Shaping an antibody Fv against an XRE family transcriptional regulator

The starting design is an antibody Fv that sits against a largely helical surface of an XRE family transcriptional regulator from Bacteroidales, with VH making most of the contacts. Every structure and change in binding here is a prediction, and none was measured.

Target: MTITQDGINITKRFFEAIEILRLDKYIRGVQTFTRNHGINYWNMMTIRKEPDKHILKPEYILWLCDDYNISLEWIMNGNGMFYKSKHNHD

Starting design: VH: EVQLVQSGAEVKEPGSSVKVSCKASGGDEDGAFLSWVRQAPGQGLEWMGVIIVDNRDPNYAQKFQGRVTITADESTTTVYMELSSLRSDDTALYYCARQFDEGSIDISDEERSDPWGQGTLVTVSS VL: AIRMTQSPSSLSASVGDRVTITCRASQSIKSYLNWYQQKPGKAPKVLIYGATGLASGVPSRFSGSGSGTDFTLTISRLQPEDFATYYCQQVLVGPYSFGGGTKVEIK

Backbone model:
């Protein structure tokens, strides 16, 4: 079964978002997100390493965006600003 | 500085189980990855498994899948490794060790020591 | 699992020699490789993080190089306290496997 390039790119942007959050000091890494949502860390890291073989659950995208006020459009398309608004983040 | 102190040596019969503890002290264990590594007499290091202490998410080497269980008690900062169905070739020195992977961040190079426990000798009588 | 192949398995050297130990991964591990030193009766001690980063308190005669699949630990001027067994470990993805070790002995 072949995951499309759009699917691969969305998964990569999800993990790019985690790296941005880490650099902005909001989280320590992937384990912050997986702990907060009861997700198995090792399963998540498998998705990160093999995005052409494993589909990211769409609710993970929703949860990350809700947790940190991230633009859903940025994750899905790479368009626009990374964060929605400073006001919405607080 | 983080220090890892393991439980004492054990002598076991074949077919039994052993549970070794590893207590962390003197540091921040938030998000810590603790591995179990064994070394049979005269042999090299063999990685057994790891746990993320606060998530309690273990990962095991295939060789030990089904026989090893790694658990964590976050409140006491103690990790346990239980190996079941013991046989004579399980005789080894068992270490716990703090490990990091790409998910371990914010530890400066000057403070990074990656401590190991002192080791726990488990002898399985033949 | 990623297999780590270390060579040589042992070597004999004199104080002052330059010593080179290699480690090969069965697939790319980028730079996620650590080097350890173990003396008899002691727990291993980390020497090198991330292929090239010297751990705190480790003498500068130790250096690491490589990325991808091929890695090298070098001791530029071997000292009496350096006679030990050295291990590599990949730390990219669990299981975090070790190489088979290299014993450095007095010639």
């Amino acid at each position: 079964m072949t995951i499309t390039q759009d699917g691969i790119n969305i998964t990569k942007r999800f993990f790019e978002a985690i790296e941005i959050l880490r650099l902005d000091k909001y989280i320590r890494g992937v384990q912050t997100f997986t702990r907060n949502h009861g997700i198995n860390y090792w399963n998540m890291m498998t998705i990160r390493k093999e995005p052409d073989k494993h589909i990211l659950k769409p609710e993970y995208i929703l949860w990350l965006c809700d947790d940190y006020n991230i633009s859903l459009e940025w994750i899905m398309n790479g368009n626009g600003m990374f964060y929605k608004s400073k006001h919405n983040h607080d | 500085e983080v220090q890892l102190v393991q439980s004492g040596a054990e002598v076991k019969e074949p077919g039994s189980s052993v549970k070794v503890s590893c207590k962390a002290s003197g540091g921040d264990e938030d998000g810590a990855f603790l591995s179990w590594v064994r070394q049979a007499p005269g042999q090299g290091l063999e990685w057994m498994g790891v746990i993320i202490v606060d998530n309690r998410d273990p990962n095991y080497a295939q060789k030990f899948q089904g026989r090893v269980t790694i658990t964590a008690d976050e409140s006491t900062t103690t990790v346990y490794m239980e190996l079941s169905s013991l046989r004579s070739d399980d005789t080894a020195l068992y270490y716990c060790a703090r490990q990091f992977d790409e998910g371990s961040i914010d530890i400066s190079d000057e403070e990074r020591s990656d401590p190991w426990g002192q080791g726990t000798l488990v002898t399985v009588s033949s | 699992a990623i297999r780590m192949t270390q060579s040589p398995s042992s070597l004999s050297a004199s104080v002052g020699d330059r010593v080179t130990i290699t480690c090969r991964a069965s697939q790319s591990i980028k730079s996620y490789l650590n080097w350890y030193q173990q003396k008899p009766g002691k727990a291993p001690k980390v020497l090198i993080y991330g292929a090239t980063g010297l751990a705190s308190g480790v003498p500068s005669r130790f250096s690491g190089s490589g990325s991808g699949t091929d890695f090298t630990l070098t001791i530029s001027r071997l000292q009496p306290e350096d006679f030990a067994t050295y291990y590599c470990q990949q730390v990219l993805v669990g299981p975090y496997s070790f190489g088979g070790g290299t014993k450095v002995e007095i010639k």

Numbering is sequential along each chain. Binder residues are marked VH or VL, and unmarked residues belong to the target.

Target Tyr41 and Trp42 form an aromatic centre. VH Phe33 and VH Ile52 rest against both, while VH Val50, VH Asn59 and VL Tyr96 surround Trp42. On one side, VH Asp30 and VH Asp54 form salt bridges with target Arg35. On the other, CDR-L3 meets target Lys49. This design is the first baseline, and any mutant that improves on the baseline replaces it.

Q: What happens with VH Phe33→Ile + VH Val50→Leu + VH Asp101→Met?

A: The mutant comes out behind in the prediction. In the baseline, VH Phe33 and VH Val50 cover the aromatic centre, and VH Asp101 hydrogen-bonds to Tyr41, a role methionine fills poorly. The mutant cannot be placed reliably, so the responsible edit is unknown.

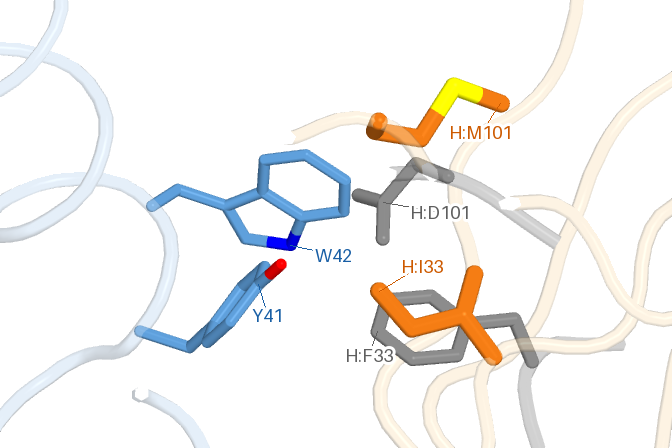
VH Phe33→Ile and VH Asp101→Met near target Tyr41 and Trp42, with old side chains gray, new ones orange and target residues blue. These views use one predicted model apiece and draw its polar contacts as dashes; the discussion ignores those that don't recur across predictions.

Q: How does VH Phe33→Ile + VH Ile52→Asp + VH Asn55→Val fare?

A: It is a poorer predicted binder. Aspartate brings charge where VH Ile52 meets aromatic rings, and valine cannot reproduce the hydrogen bond from VH Asn55 to Thr34. Either could hurt, though the mutant's pose is too uncertain to tell.

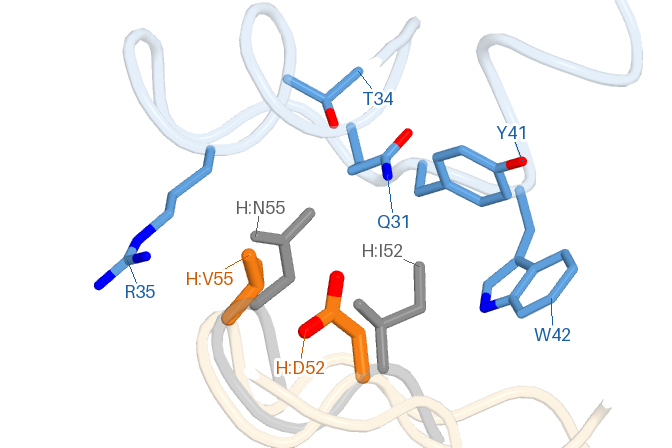
VH Asn55→Val and VH Ile52→Asp, overlaid on the baseline pose, with target Gln31, Thr34, Arg35, Tyr41 and Trp42.

Q: What follows from VH Phe33→Met + VH Pro58→Asn + VH Gly103→Ser?

A: Predicted binding is about level, so the baseline stays. VH Pro58 and VH Gly103 only graze the target, and methionine keeps VH position 33 hydrophobic. The ring there may be dispensable, but no dependable pose confirms this.

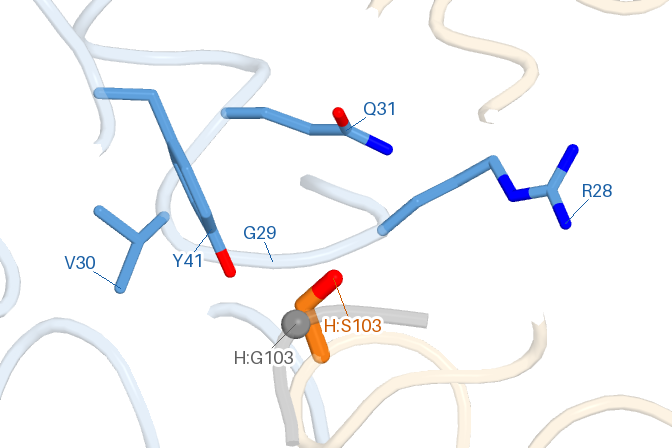
VH Gly103→Ser beside target Arg28, Gly29, Val30, Gln31 and Tyr41.

Q: What does VH Asp28→Thr + VH Ile52→Ala + VH Pro58→Thr do?

A: It comes out ahead in the prediction, and all three edits enter the baseline. In CDR-H2, the smaller VH Ala52 still touches Tyr41 and Trp42. VH position 58 still only brushes Trp42, and VH position 28 has no lasting contact before or after.

Elsewhere, VL Lys30 gains a salt bridge to target Asp52 and VL Leu92 meets Glu50, while VH Asp30 loses its bridge to Arg35. Less bulk at the centre may let the Fv settle differently, but no edit can be credited alone.

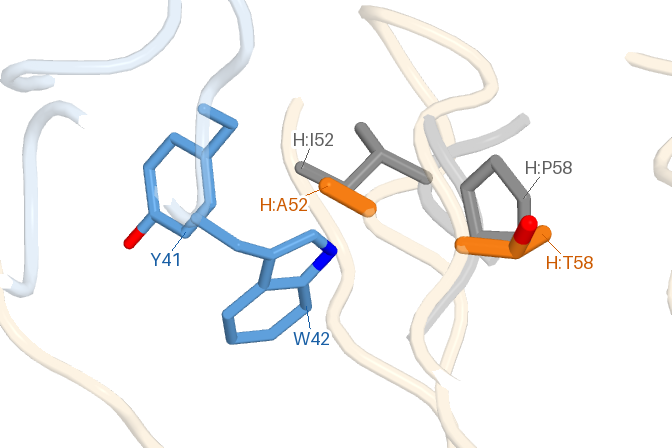
VH Ile52→Ala and VH Pro58→Thr with target Tyr41 and Trp42.

Q: How does VH Gly31→Asn + VH Phe33→Tyr + VH Ala52→Gly compare?

A: It underperforms in silico, and its placement is uncertain. VH Gly31 only skims Gln31, whereas the other two positions lie against the aromatic centre. Tyrosine adds a hydroxyl that may be hard to accommodate there, while glycine removes alanine's methyl group and may loosen the loop.

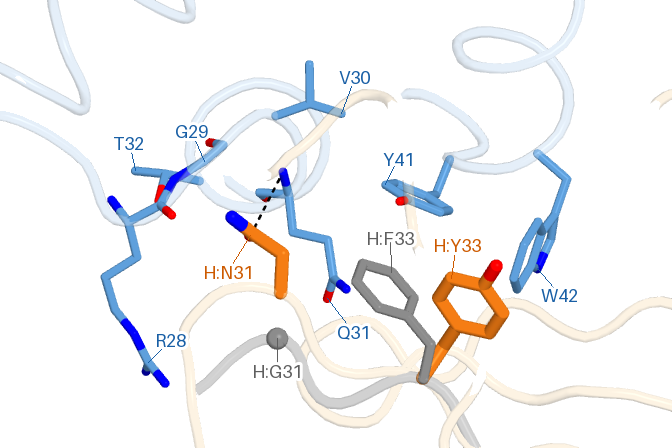
VH Phe33→Tyr and VH Gly31→Asn with target residues including Gln31, Tyr41 and Trp42.

Q: What is the effect of VH Val50→Ile + VH Ile51→Thr?

A: The pair is expected to reduce affinity. VH Ile50 keeps the contact with Trp42, but VH Thr51 loses a faint one. VH Ala52 also leaves Trp42, and VH Asn55 lets go of Thr34 and Arg35. A new hydrogen bond from VH Asp57 to Asn40 apparently cannot offset this disturbance along CDR-H2.

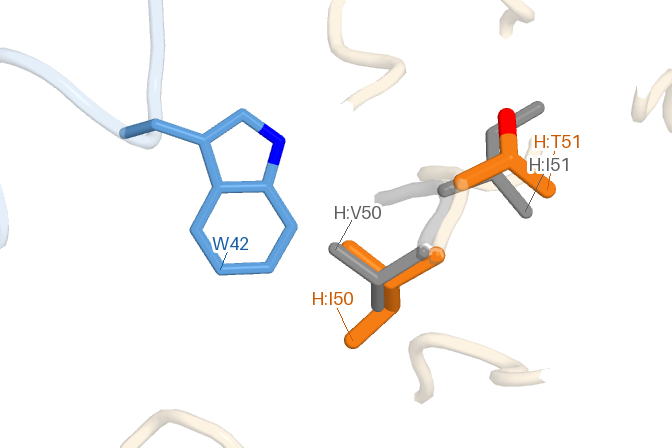
VH Val50→Ile and VH Ile51→Thr beside target Trp42.

Q: What about VH Ala52→Trp + VH Ile105→Asp + VL Tyr32→Asp?

A: This mutant falls far behind in the prediction, without a trustworthy pose. Tryptophan may crowd Tyr41 and Trp42 where alanine fits. The aspartates also put charge in place of the VL Tyr32 ring, which lies against Lys49, and of VH Ile105, which grazes Arg48.

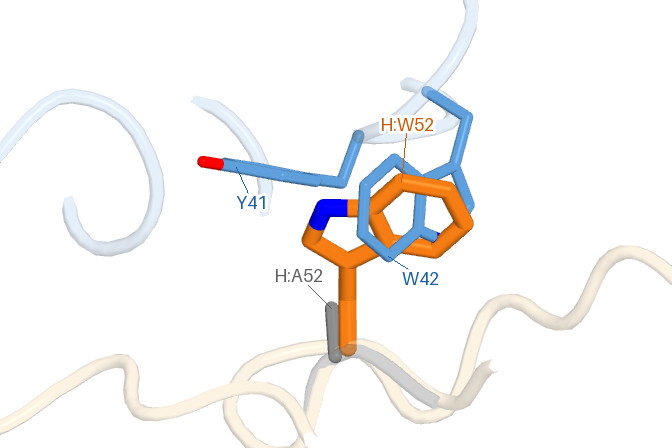
VH Ala52→Trp, overlaid on the baseline pose, with target Tyr41 and Trp42.

Q: How does VL Lys30→Phe + VL Leu92→Tyr perform?

A: The result is a poorer predicted binder. VL Lys30 bridges to target Asp52 and hydrogen-bonds to the Lys49 backbone, and a phenylalanine side chain can do neither. Tyrosine may also be too bulky where VL Leu92 meets Lys49 and Glu50. The mutant's own contacts are unresolved.

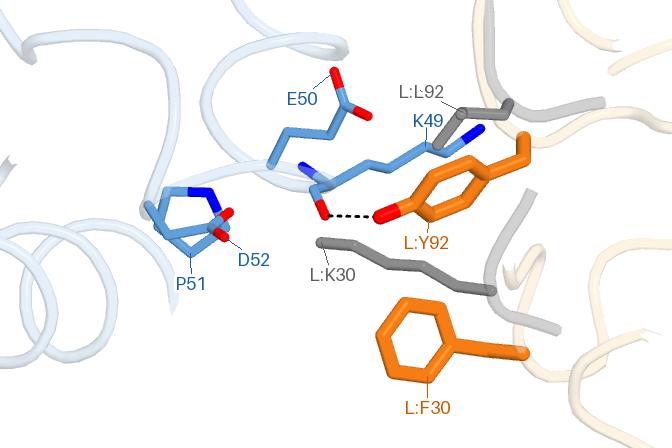
VL Leu92→Tyr and VL Lys30→Phe with target Lys49, Glu50, Pro51 and Asp52.

Q: What comes of VH Phe33→Lys + VH Asp57→Ser + VH Thr58→Gly?

A: In silico, it underperforms the baseline. Lysine brings charge to the aromatic centre. Serine may be too short to replace VH Asp57, which lies along Asn40 and Tyr41 and hydrogen-bonds to the Tyr41 backbone, and glycine next door adds flexibility. Without a reliable pose, these remain possibilities.

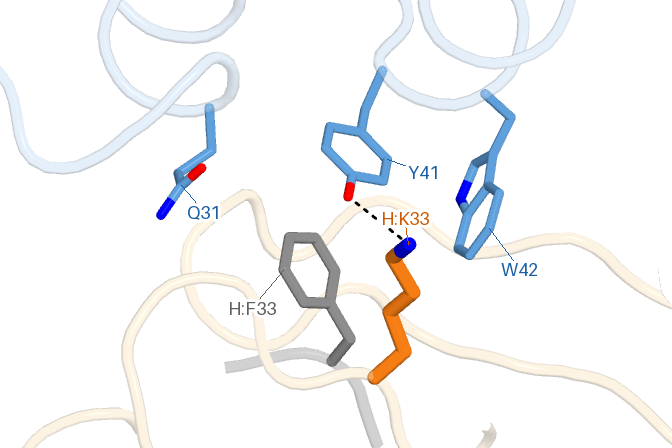
VH Phe33→Lys near target Gln31, Tyr41 and Trp42.

Q: What happens with VH Asp30→Leu + VH Asp54→Leu + VH Phe100→Val?

A: These edits are expected to enhance affinity, and all are carried forward. VH Leu30 gives up the aspartate's contact with Arg28, including a salt bridge. VH Leu54 loses the bridge to Arg35 but still rests on Gln31 and Arg35, and its backbone now hydrogen-bonds to both. VH position 100 has no stable contact either way.

Nearby, the VH Ala32 backbone gains a hydrogen bond to Gln31 and VH Asn55 bonds to the Ile39 backbone, while VH Phe33 leaves Gln31. A closer backbone fit may outweigh the lost salt bridges, which often contribute little when exposed to water.

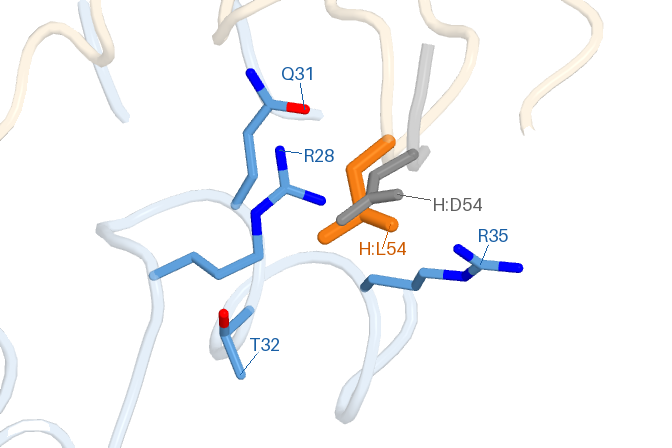
VH Asp54→Leu with target Arg28, Gln31, Thr32 and Arg35.

Q: How does VH Ala52→Trp + VH Asp101→Glu fare?

A: It is a much poorer predicted binder and cannot be positioned with confidence. VH Asp101 has no persistent contact in this baseline, and glutamate keeps its charge. Suspicion therefore falls on tryptophan crowding Tyr41 and Trp42, consistent with its earlier appearance, although neither mutant isolates it.

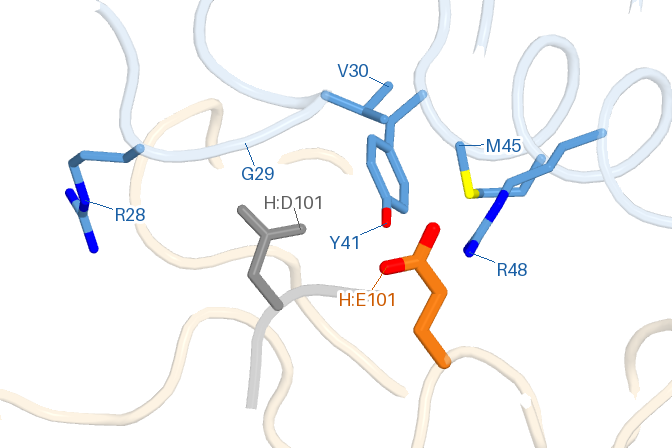
VH Asp101→Glu, overlaid on the baseline pose, with target residues including Arg28, Tyr41, Met45 and Arg48.

Q: What does VH Ala32→Pro + VH Val50→Met + VH Asn55→Asp do?

A: The prediction puts it behind the baseline. VH Pro32 keeps the backbone bond to Gln31, and VH Met50 stays against Trp42. VH Asp55 retains contact with Thr34 and Arg35 but loses Gln31, Tyr41 and the bonds to the Arg35 and Ile39 backbones. Unlike asparagine, aspartate cannot donate to backbone carbonyls, which may explain part of this.

VH Leu54 also loses its bond to Arg35, and VL Tyr96 trades its Trp42 contact for a hydrogen bond to Lys49.

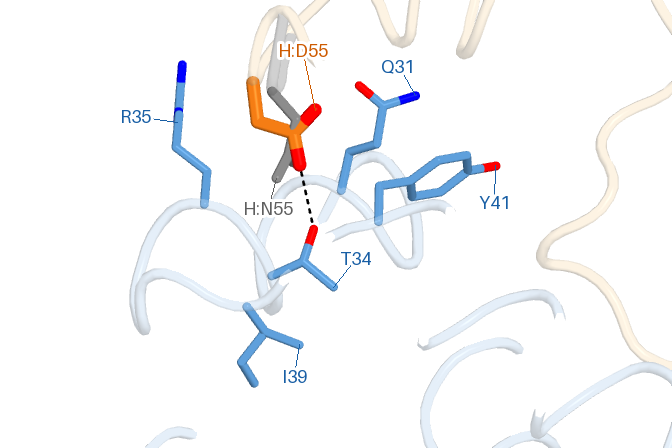
VH Asn55→Asp with target Gln31, Thr34, Arg35, Ile39 and Tyr41.

Q: What follows from VH Asn55→Val + VL Lys30→Glu + VL Tyr96→Trp?

A: The combination is expected to reduce affinity sharply. Valine lacks the amide behind most of VH Asn55's hydrogen bonding, glutamate would face the like charge of target Asp52, and tryptophan enlarges a ring already against Trp42. Any could contribute, and no clear pose separates them.

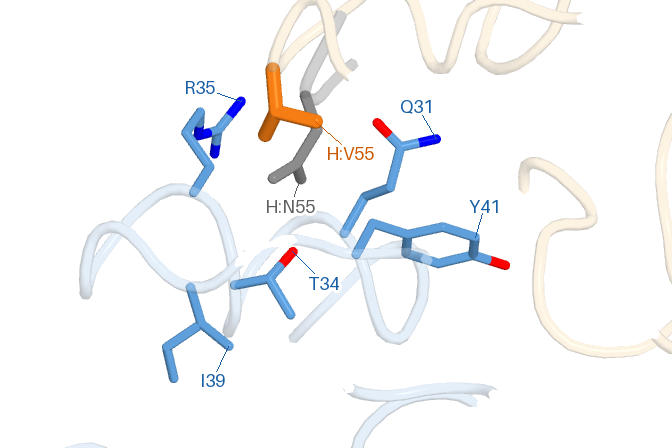
VH Asn55→Val beside target Gln31, Thr34, Arg35, Ile39 and Tyr41.

Q: How does VH Asp57→Gln + VH Asp101→Gln + VH Glu102→Ser compare?

A: It underperforms in silico by a wide margin, with no settled pose. Of these residues, only VH Asp57 holds the target steadily in the baseline, at Asn40, Tyr41 and Trp42. The longer glutamine may spoil that fit. Removing so much negative charge beside a site rich in arginine and lysine could also matter.

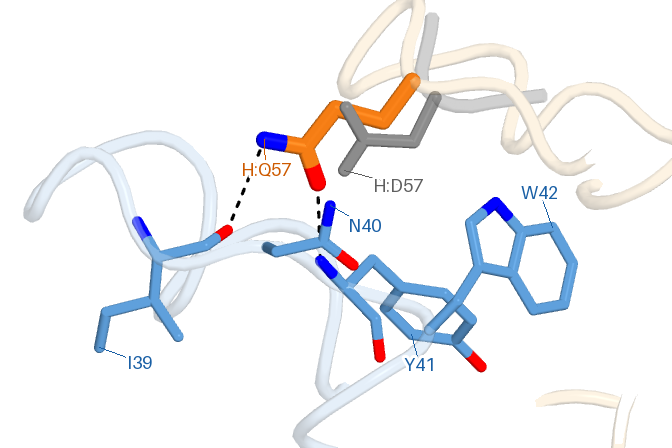
VH Asp57→Gln with target Ile39, Asn40, Tyr41 and Trp42.

Q: What is the effect of VH Val50→Ile + VH Asn55→Gln?

A: This mutant comes out behind in the prediction. VH Ile50 still meets Trp42. VH Gln55 keeps the bonds to Thr34 and Ile39 but loses those to Gln31 and Arg35, along with the Tyr41 contact. VH Leu54 loses its Arg35 bond too, while VH Ser104 gains one to Tyr41. The amide's reach may matter, although VH Ile50 also appears in an earlier setback and could share the blame.

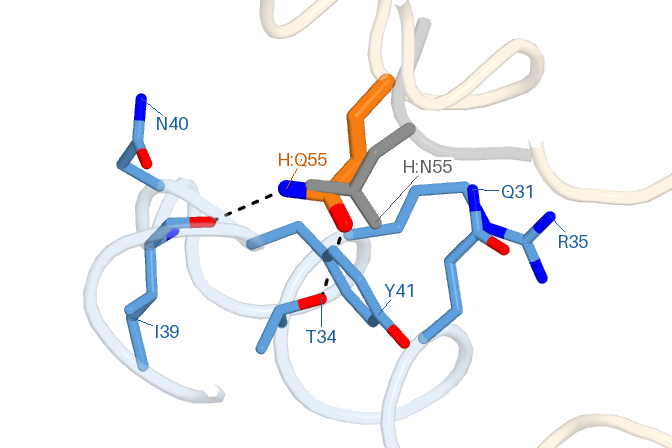
VH Asn55→Gln with target Gln31, Thr34, Arg35, Ile39, Asn40 and Tyr41.

Q: What comes of VH Phe33→Ile + VL Lys30→Arg?

A: It is a far better predicted binder and becomes the baseline. VH Ile33 lies against Tyr41 and Trp42, as phenylalanine does. VL Arg30 gives up lysine's bond to the Lys49 backbone, keeps the bridge to target Asp52, and adds packing and a salt bridge with Glu50, despite the like charge of nearby Lys53.

Arginine's broad guanidinium group plausibly suits this acidic pair, but the edits are not tested separately. VH Ile33 also appears in two unsuccessful mutants, so its companions or the surrounding design seem to matter.

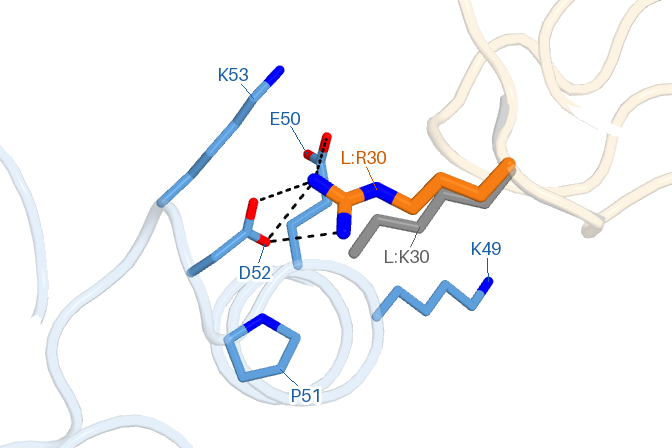
VL Lys30→Arg with target Lys49, Glu50, Pro51, Asp52 and Lys53.

This last mutant is the best design overall, far ahead of the start in the prediction. It carries VH Asp28→Thr + VH Asp30→Leu + VH Phe33→Ile + VH Ile52→Ala + VH Asp54→Leu + VH Pro58→Thr + VH Phe100→Val + VL Lys30→Arg.

Final design: VH: EVQLVQSGAEVKEPGSSVKVSCKASGGTELGAILSWVRQAPGQGLEWMGVIAVLNRDTNYAQKFQGRVTITADESTTTVYMELSSLRSDDTALYYCARQVDEGSIDISDEERSDPWGQGTLVTVSS VL: AIRMTQSPSSLSASVGDRVTITCRASQSIRSYLNWYQQKPGKAPKVLIYGATGLASGVPSRFSGSGSGTDFTLTISRLQPEDFATYYCQQVLVGPYSFGGGTKVEIK

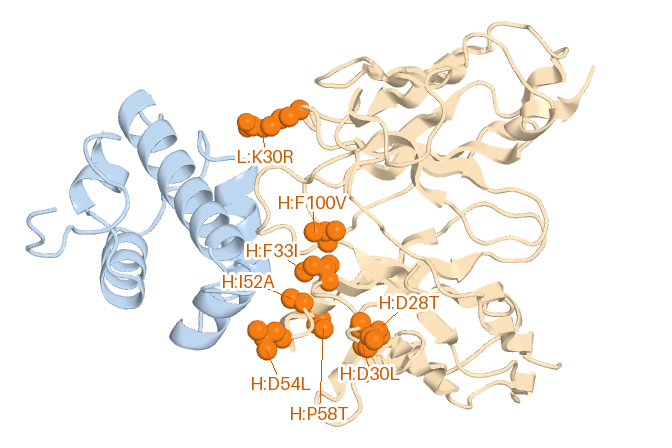
The final complex, with the target pale blue, the binder pale orange and side chains that differ from the start as orange spheres.

The predictions favor a compact hydrophobic surface over target Tyr41 and Trp42, formed by VH Ile33, VH Val50 and a small VH Ala52, with VL Tyr96 alongside. They also favor short polar side chains that reach the target's backbone: the amide of VH Asn55 at Arg35 and Ile39, and the carboxylate of VH Asp57 at Tyr41. VH position 54 needs no charge, since leucine packs against Gln31 and Arg35, while framework VH Glu74 pairs with Arg35 in the final model. Near target Glu50 and Asp52, the preference is for a positive residue at VL position 30, with arginine in the best design.

Judging from combined edits, the predictions argue against tryptophan, aspartate or glycine at VH 52, larger residues at VH 50, lysine or tyrosine at VH 33, replacing VH Asn55 or VH Asp57, and removing or reversing the charge at VL 30.